# Mutational analysis of a minibinder against a Vibrio DUF3077 protein

The target is a DUF3077 domain-containing protein from Vibrio, possibly represented here by a single domain. Its site is a mostly helical surface where hydrophobic side chains are bordered by charged and polar ones.

Target sequence: MSNERITFKPTIEQYNAFSSEPEVQRMFAVAAALELIQADVAGTTENKTCSLLQGHMERLSSYADNIQEALKVK

Starting 88-residue minibinder: SRRFYLILAAKNAGISEEEKEELEKNIDEELEKYDIEAMALAIPKEDGSYTFALSIDDKGMSLPFSFEAKSAKEAEKIILKIIKDIEN

Predicted complex (target, then binder):
């Protein structure tokens, strides 16, 4: 069994298929936000990772809100 | 369907809607050539520059990048170079 990393591609592709299930849509948005946080944290080489992560976790809900807004059908 | 989204960490991140849309359009066109998707988060810094967290989906794997840029146009150039480096 493969232990491949989950990507944000399902969030982009499947988000609007769950318009009747807002909790699932929020789960997708939060997962995408966490992936972006991980990308930023993984790219740092300094001893600031703990402080950086705390700032991100304080903003996680806002990031997910902005992702959901970006994915709305317009 | 769009393949690229730029997410601003705050509403007043200093990148105008016009600048955001232009960056998204140019990156989206490049990603379409390779049938890949990507998402970025722009995080403003106190000095007026930005940290960009970038995740690119390539062959079912998320490739993480983090870089600093002074503007949306500089970020666009960096993202395009990353995409070309991955696909070439």
């Amino acid at each position: 069994m493969s232990n491949e990393r989950i990507t944000f591609k399902p969030t982009i592709e499947q988000y609007n298929a769950f318009s009747s299930e807002p909790e699932v849509q929020r789960m997708f948005a939060v997962a995408a936000a966490l992936e972006l946080i991980q990308a930023d944290v993984a790219g740092t080489t300094e001893n600031k990772t703990c402080s950086l992560l705390q700032g991100h976790m304080e903003r996680l809900s806002s990031y997910a809100d902005n992702i959901q807004e970006a994915l709305k059908v317009k | 369907s769009r393949r690229f989204y730029l997410i601003l960490a705050a509403k007043n991140a200093g990148i105008s809607e016009e600048e955001k849309e232009e960056l998204e359009k140019n990156i989206d066109e490049e990603l379409e050539k390779y049938d890949i998707e990507a998402m970025a988060l722009a995080i403003p810094k106190e000095d007026g520059s930005y940290t960009f967290a970038l995740s690119i989906d390539d062959k079912g794997m998320s490739l993480p990048f983090s870089f600093e840029a002074k503007s949306a146009k500089e970020a666009e150039k960096i993202i395009l170079k990353i995409i070309k480096d991955i696909e070439n």

The binder initially lays its β-strands across the site. Its Y5, I7, M39 and L41 together cover target I12, L36, Y63, I67 and L71, while its serines hydrogen-bond to target E35 and D40. All structures and effects described here come from computational prediction of the interface, not from measurement. Each step mutates the parent sequence, meaning the best design up to that point.

## Step 1

A10->E + D57->R is expected to enhance affinity, and both mutations are kept. Binder D57 rests against target F8 and K9, whereas R57 forms a salt bridge with target E35 and a hydrogen bond to the P10 backbone. Binder E37 trades its salt bridge to target K9 for a hydrogen bond to the I12 backbone. Since E10 makes no stable contact, the long, cationic arginine is the likelier contributor.

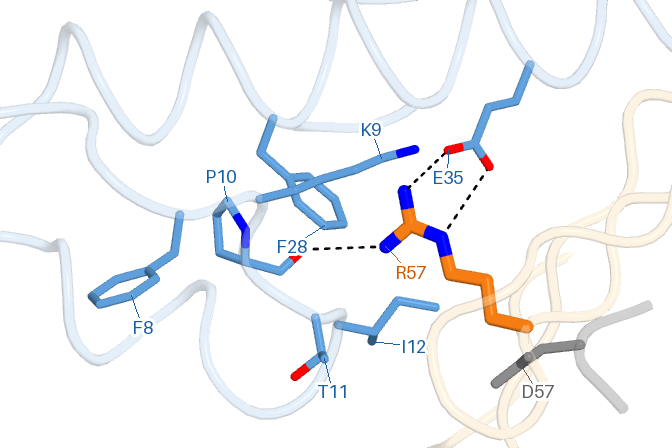
D57->R near target K9, P10 and E35, with the old side chain gray, the new one orange and target residues blue. These views use one predicted model apiece and draw its polar contacts as dashes; the description keeps to bonds found in a majority of the models.

## Step 2

M39->I + R57->D ranks far lower than the parent sequence. The binder shifts, and I39 meets target F8 and I12 instead of L36 and I67. Restoring D57 removes the salt bridge to target E35 and puts a negative charge near target E13, which is probably repulsive.

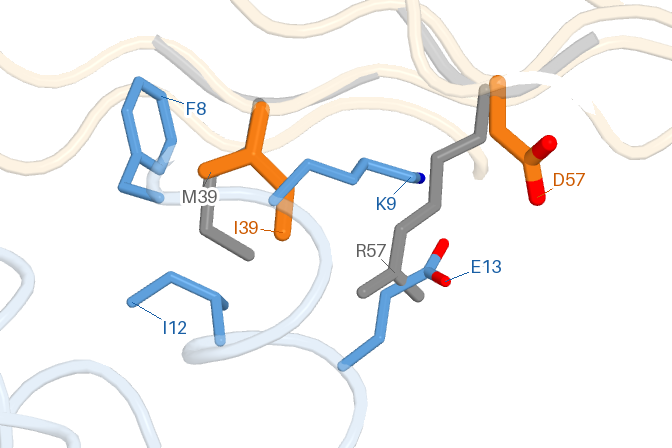
M39->I + R57->D near target F8, I12 and E13, with the old binder overlaid on the new pose.

## Step 3

I7->L + I43->K + R57->Y is expected to reduce affinity sharply. The binder cannot be placed reliably, so its new contacts are unknown. Tyrosine cannot reproduce the salt bridge to target E35, and leucine may fit target N66 and I67 less well than isoleucine.

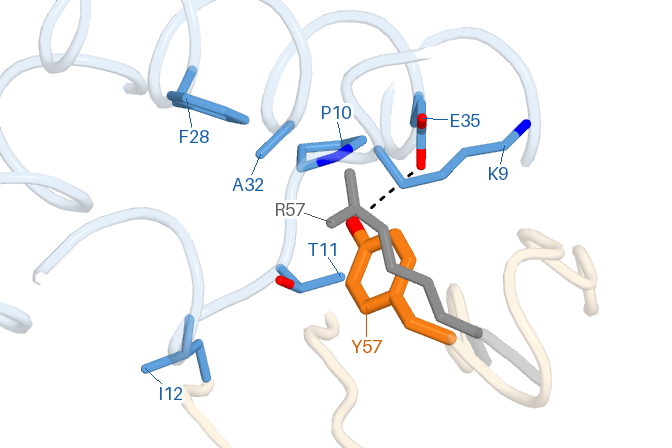
R57->Y beside target P10 and E35.

## Step 4

L41->Y + L54->N ranks much lower and yields no dependable binding geometry. Binder L41 normally sits against target L36 and Y63, where tyrosine may be too bulky. L54 only grazes the target, so a polar asparagine there might instead disturb the binder's fold.

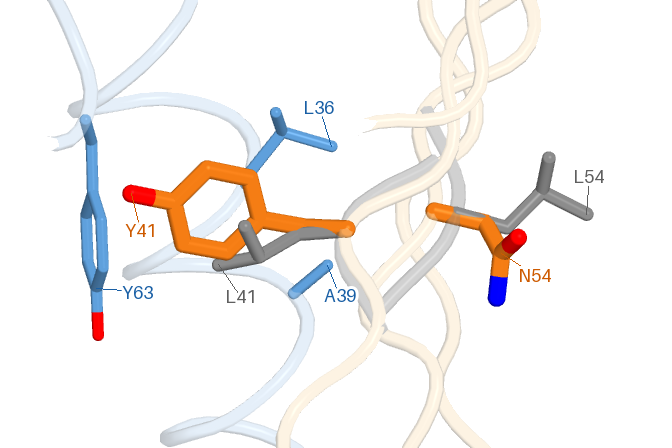
L41->Y + L54->N overlaid on the parent pose, near target L36, A39 and Y63.

## Step 5

With Y34->L + A40->P, predicted affinity falls steeply. Neither new residue holds a target contact, and neighboring binder M39 loses target L36. Proline lacks a backbone NH and may distort the strand that carries M39 and L41.

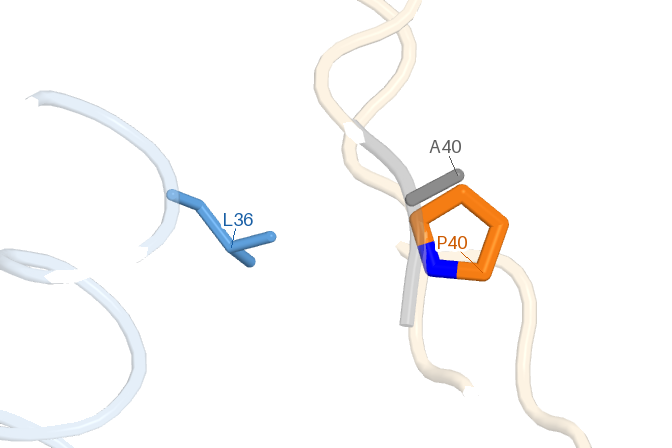
A40->P beside target L36.

## Step 6

A9->L + M39->Y ranks far lower, leaving the binder's placement uncertain. A rigid aromatic ring may not fit where flexible M39 meets target L36 and I67. Leucine also adds bulk where A9 skims target Y63 and N66.

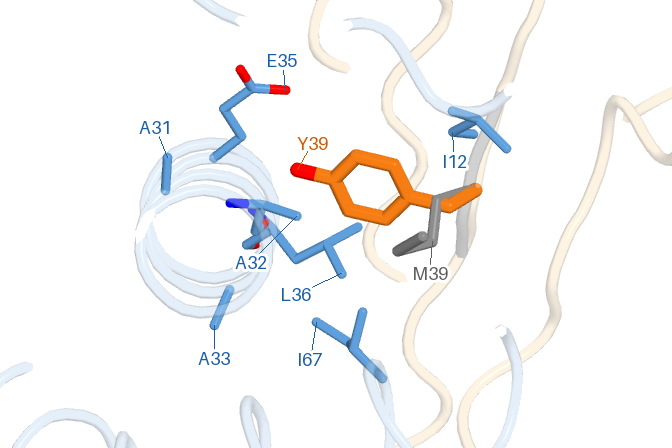
M39->Y overlaid on the parent pose, near target A32, L36 and I67.

## Step 7

M39->G + S62->I is expected to reduce affinity greatly, and no reliable complex emerges. Glycine removes the side chain that covers target L36 and I67, while isoleucine lacks the hydroxyl that binder S62 offers to target E35.

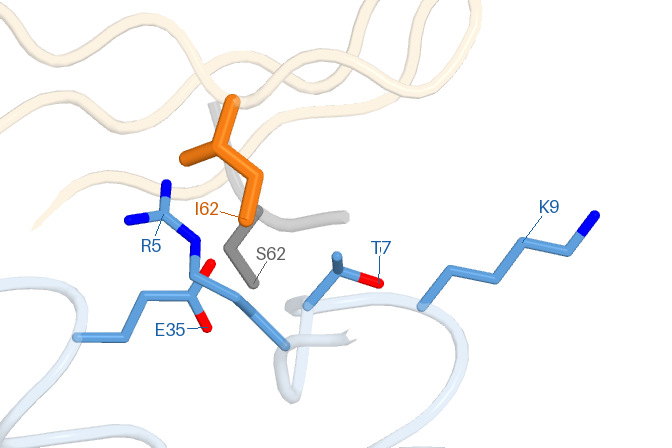
S62->I near target T7 and E35.

## Step 8

R3->I + E37->L + L41->R ranks far below the parent sequence, with no well-defined orientation. A leucine side chain cannot replace the hydrogen bond from binder E37 to the target I12 backbone. R41 would bring a charge against target L36 and Y63, probably at a cost.

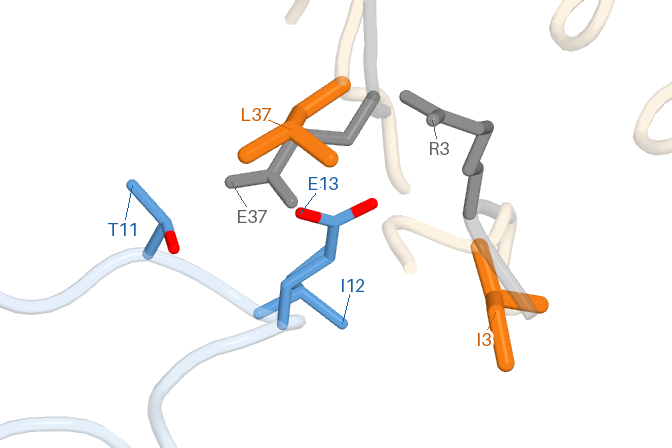
R3->I + E37->L overlaid on the parent pose, beside target T11, I12 and E13.

## Step 9

For L8->I + L41->A, expected affinity is much reduced and the interface is unresolved. Alanine is probably too short to fill the space against target L36 and Y63. Binder L8 bonds to target N66 through its backbone, so that contact says little about the effect of isoleucine.

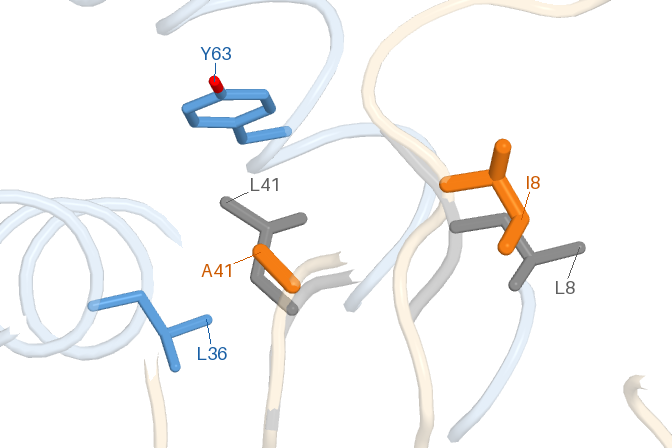
L8->I + L41->A with target L36 and Y63.

## Step 10

A9->L + S62->N + F65->I ranks much lower, without a trustworthy placement. Asparagine may disrupt the hydrogen bond from binder S62 to target E35. A9 and F65 have only marginal target contact, so the cause remains unclear.

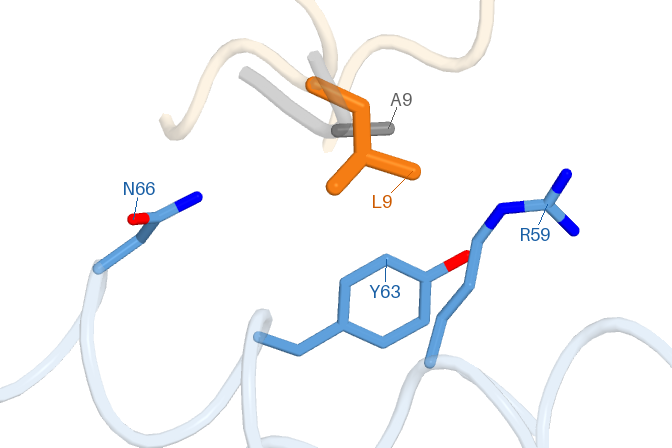
A9->L overlaid on the parent pose, near target R59, Y63 and N66.

## Step 11

E37->D + R57->Q + S62->I is expected to reduce affinity. The shorter D37 loses target T11 and I12, and neutral Q57 merely brushes target P10, with no salt bridge to E35. I62 touches target E35 but cannot hydrogen-bond to it. Each mutation thus removes a polar link, plausibly explaining the decline.

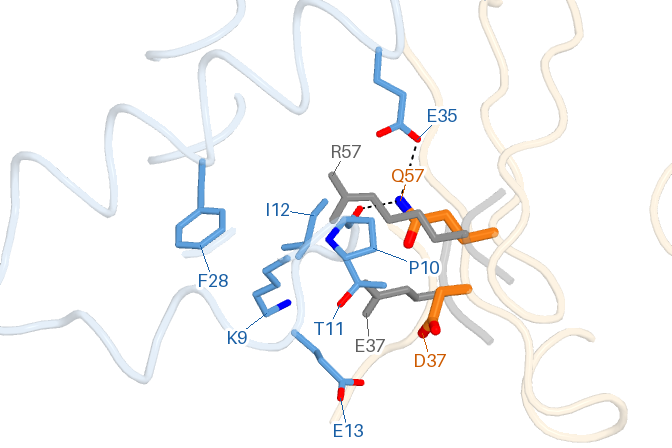
E37->D + R57->Q near target P10, T11, I12 and E35.

## Step 12

Y5->F + E21->D ranks higher and becomes the parent sequence. F5 keeps target I12 and L71 and exchanges A70 for F28 and I67, suggesting that the ring settles into the hydrophobic patch more easily without its hydroxyl. Binder I7 gains target L36, and binder R2 reaches target A70 and L71. Position 21 has no lasting contact before or after, making F5 the more probable cause.

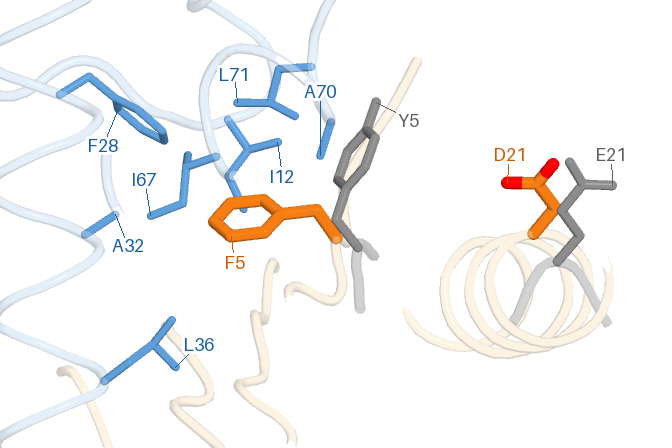
Y5->F + E21->D with target I12, F28, I67 and L71.

## Step 13

L23->I + M61->H is expected to reduce affinity substantially. H61 gains a hydrogen bond to target R5, while position 23 stays out of the interface. However, binder S1 and R2 lose their hydrogen bonds to target E13 and A70, respectively. How the mutations produce these losses is not evident.

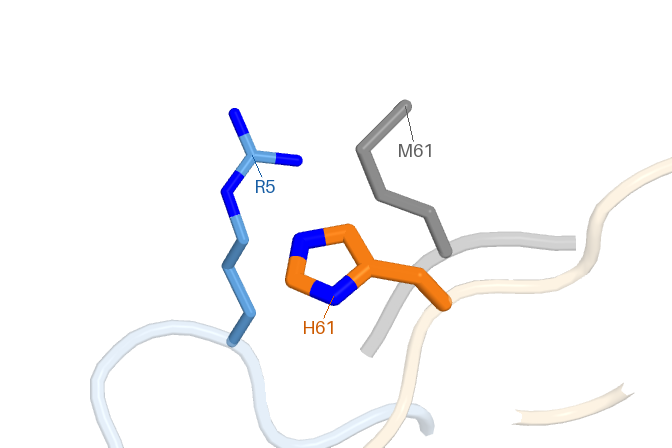
M61->H beside target R5.

## Step 14

R2->Y + R57->K ranks far lower. K57 preserves the salt bridge to target E35 and bonds to the P10 backbone. Y2 lies against target K74 instead of A70 and L71, and binder S1 and R3 both lose target E13. The damage may therefore lie mainly at the binder's N-terminus.

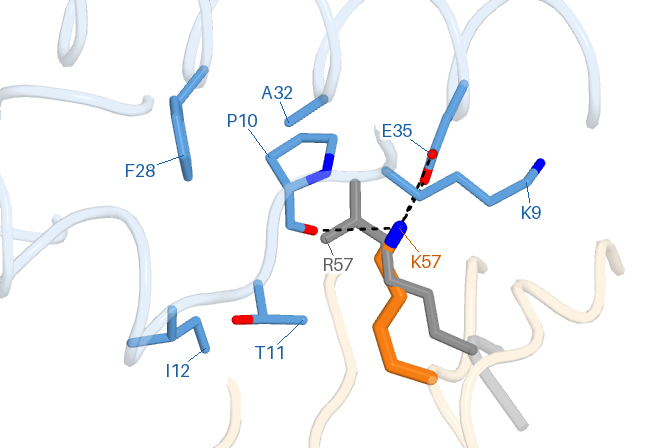
R57->K near target P10 and E35.

## Step 15

F5->Y + S55->P brings a large reduction in expected affinity. Y5 returns to its earlier contacts, giving up target F28 and I67. P55 lies against target E35, L36 and A39, but sacrifices the serine's hydrogen bond to E35 and may strain its strand.

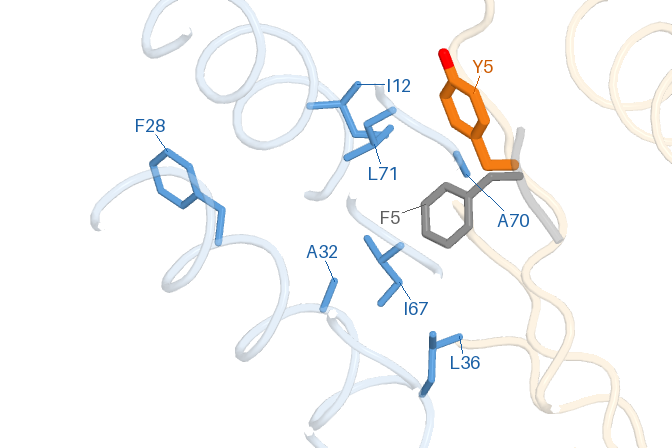
F5->Y among target I12, F28, I67, A70 and L71.

## Step 16

R3->K + A9->Y + R57->F ranks lower. Y9 reaches target H56 and hydrogen-bonds to R59, showing that a large residue can be accommodated here. That gain apparently fails to offset the lost salt bridges from binder R3 to target E13 and from binder R57 to target E35.

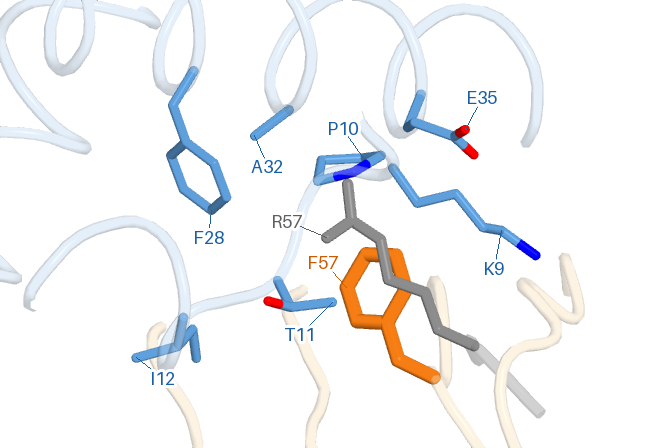
R57->F near target K9, P10 and E35.

## Step 17

R3->L + A9->W + M39->L is expected to reduce affinity markedly, and the binding geometry becomes uncertain. L3 cannot pair with the charge of target E13. Branched L39 may fit target A32, E35 and L36 less well than methionine, and W9 may crowd the edge of the site.

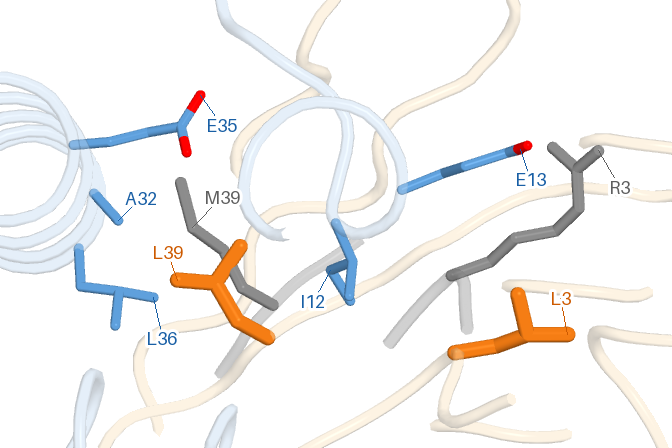
R3->L + M39->L near target E13, A32, E35 and L36.

## Step 18

R2->V + A40->V + S66->R ranks higher, and all three mutations are retained. Where binder S66 makes only glancing contact, R66 forms a salt bridge with target D40 and hydrogen-bonds to the backbone of D40 and G43. V2 leaves target A70 and L71 and pairs backbone to backbone with E13, which binder S1 releases. V40 remains marginal, so positions 2 and 66 are the likelier contributors.

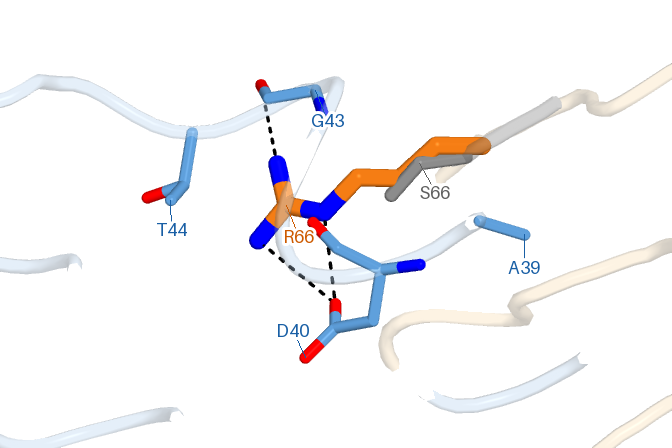
S66->R beside target A39, D40, G43 and T44.

## Final design and target preferences

The best design comes from step 18 and ranks far higher than the start, with a confidently predicted interface. It carries R2->V + Y5->F + A10->E + E21->D + A40->V + D57->R + S66->R.

Final sequence: SVRFFLILAEKNAGISEEEKDELEKNIDEELEKYDIEAMVLAIPKEDGSYTFALSIRDKGMSLPFRFEAKSAKEAEKIILKIIKDIEN

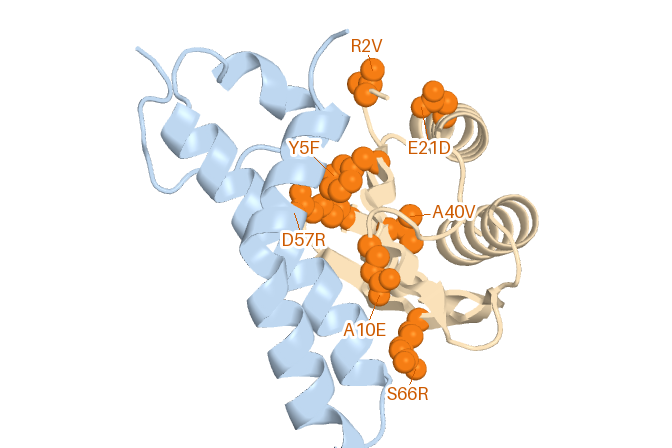
The final complex, with the target pale blue, the binder pale orange and side chains that differ from the start as orange spheres.

The predictions favor a hydrophobic center made of binder F5, I7, M39 and L41. Phenylalanine suits target I12, I67 and L71, while I7 and L41 cover target L36 and Y63, and flexible M39 fits along target A32, E35 and L36. Every variant that replaces M39 or L41 ranks far lower, although each also carries other mutations, so these individual preferences remain inferences.

Around that center, the predictions favor complementary charges: binder R3, R57 and R66 pair with target E13, E35 and D40, respectively, and binder E10 reaches target R59 in the final complex. They also favor small hydroxyl side chains at binder 55 and 62 for target E35, and a glutamate at 37, long enough to reach the target backbone at I12 and E13. They disfavor proline in the binder's strands, changes of size or charge at 39 and 41, loss of the positive charge at 57, and new peripheral contacts gained at the expense of established polar links.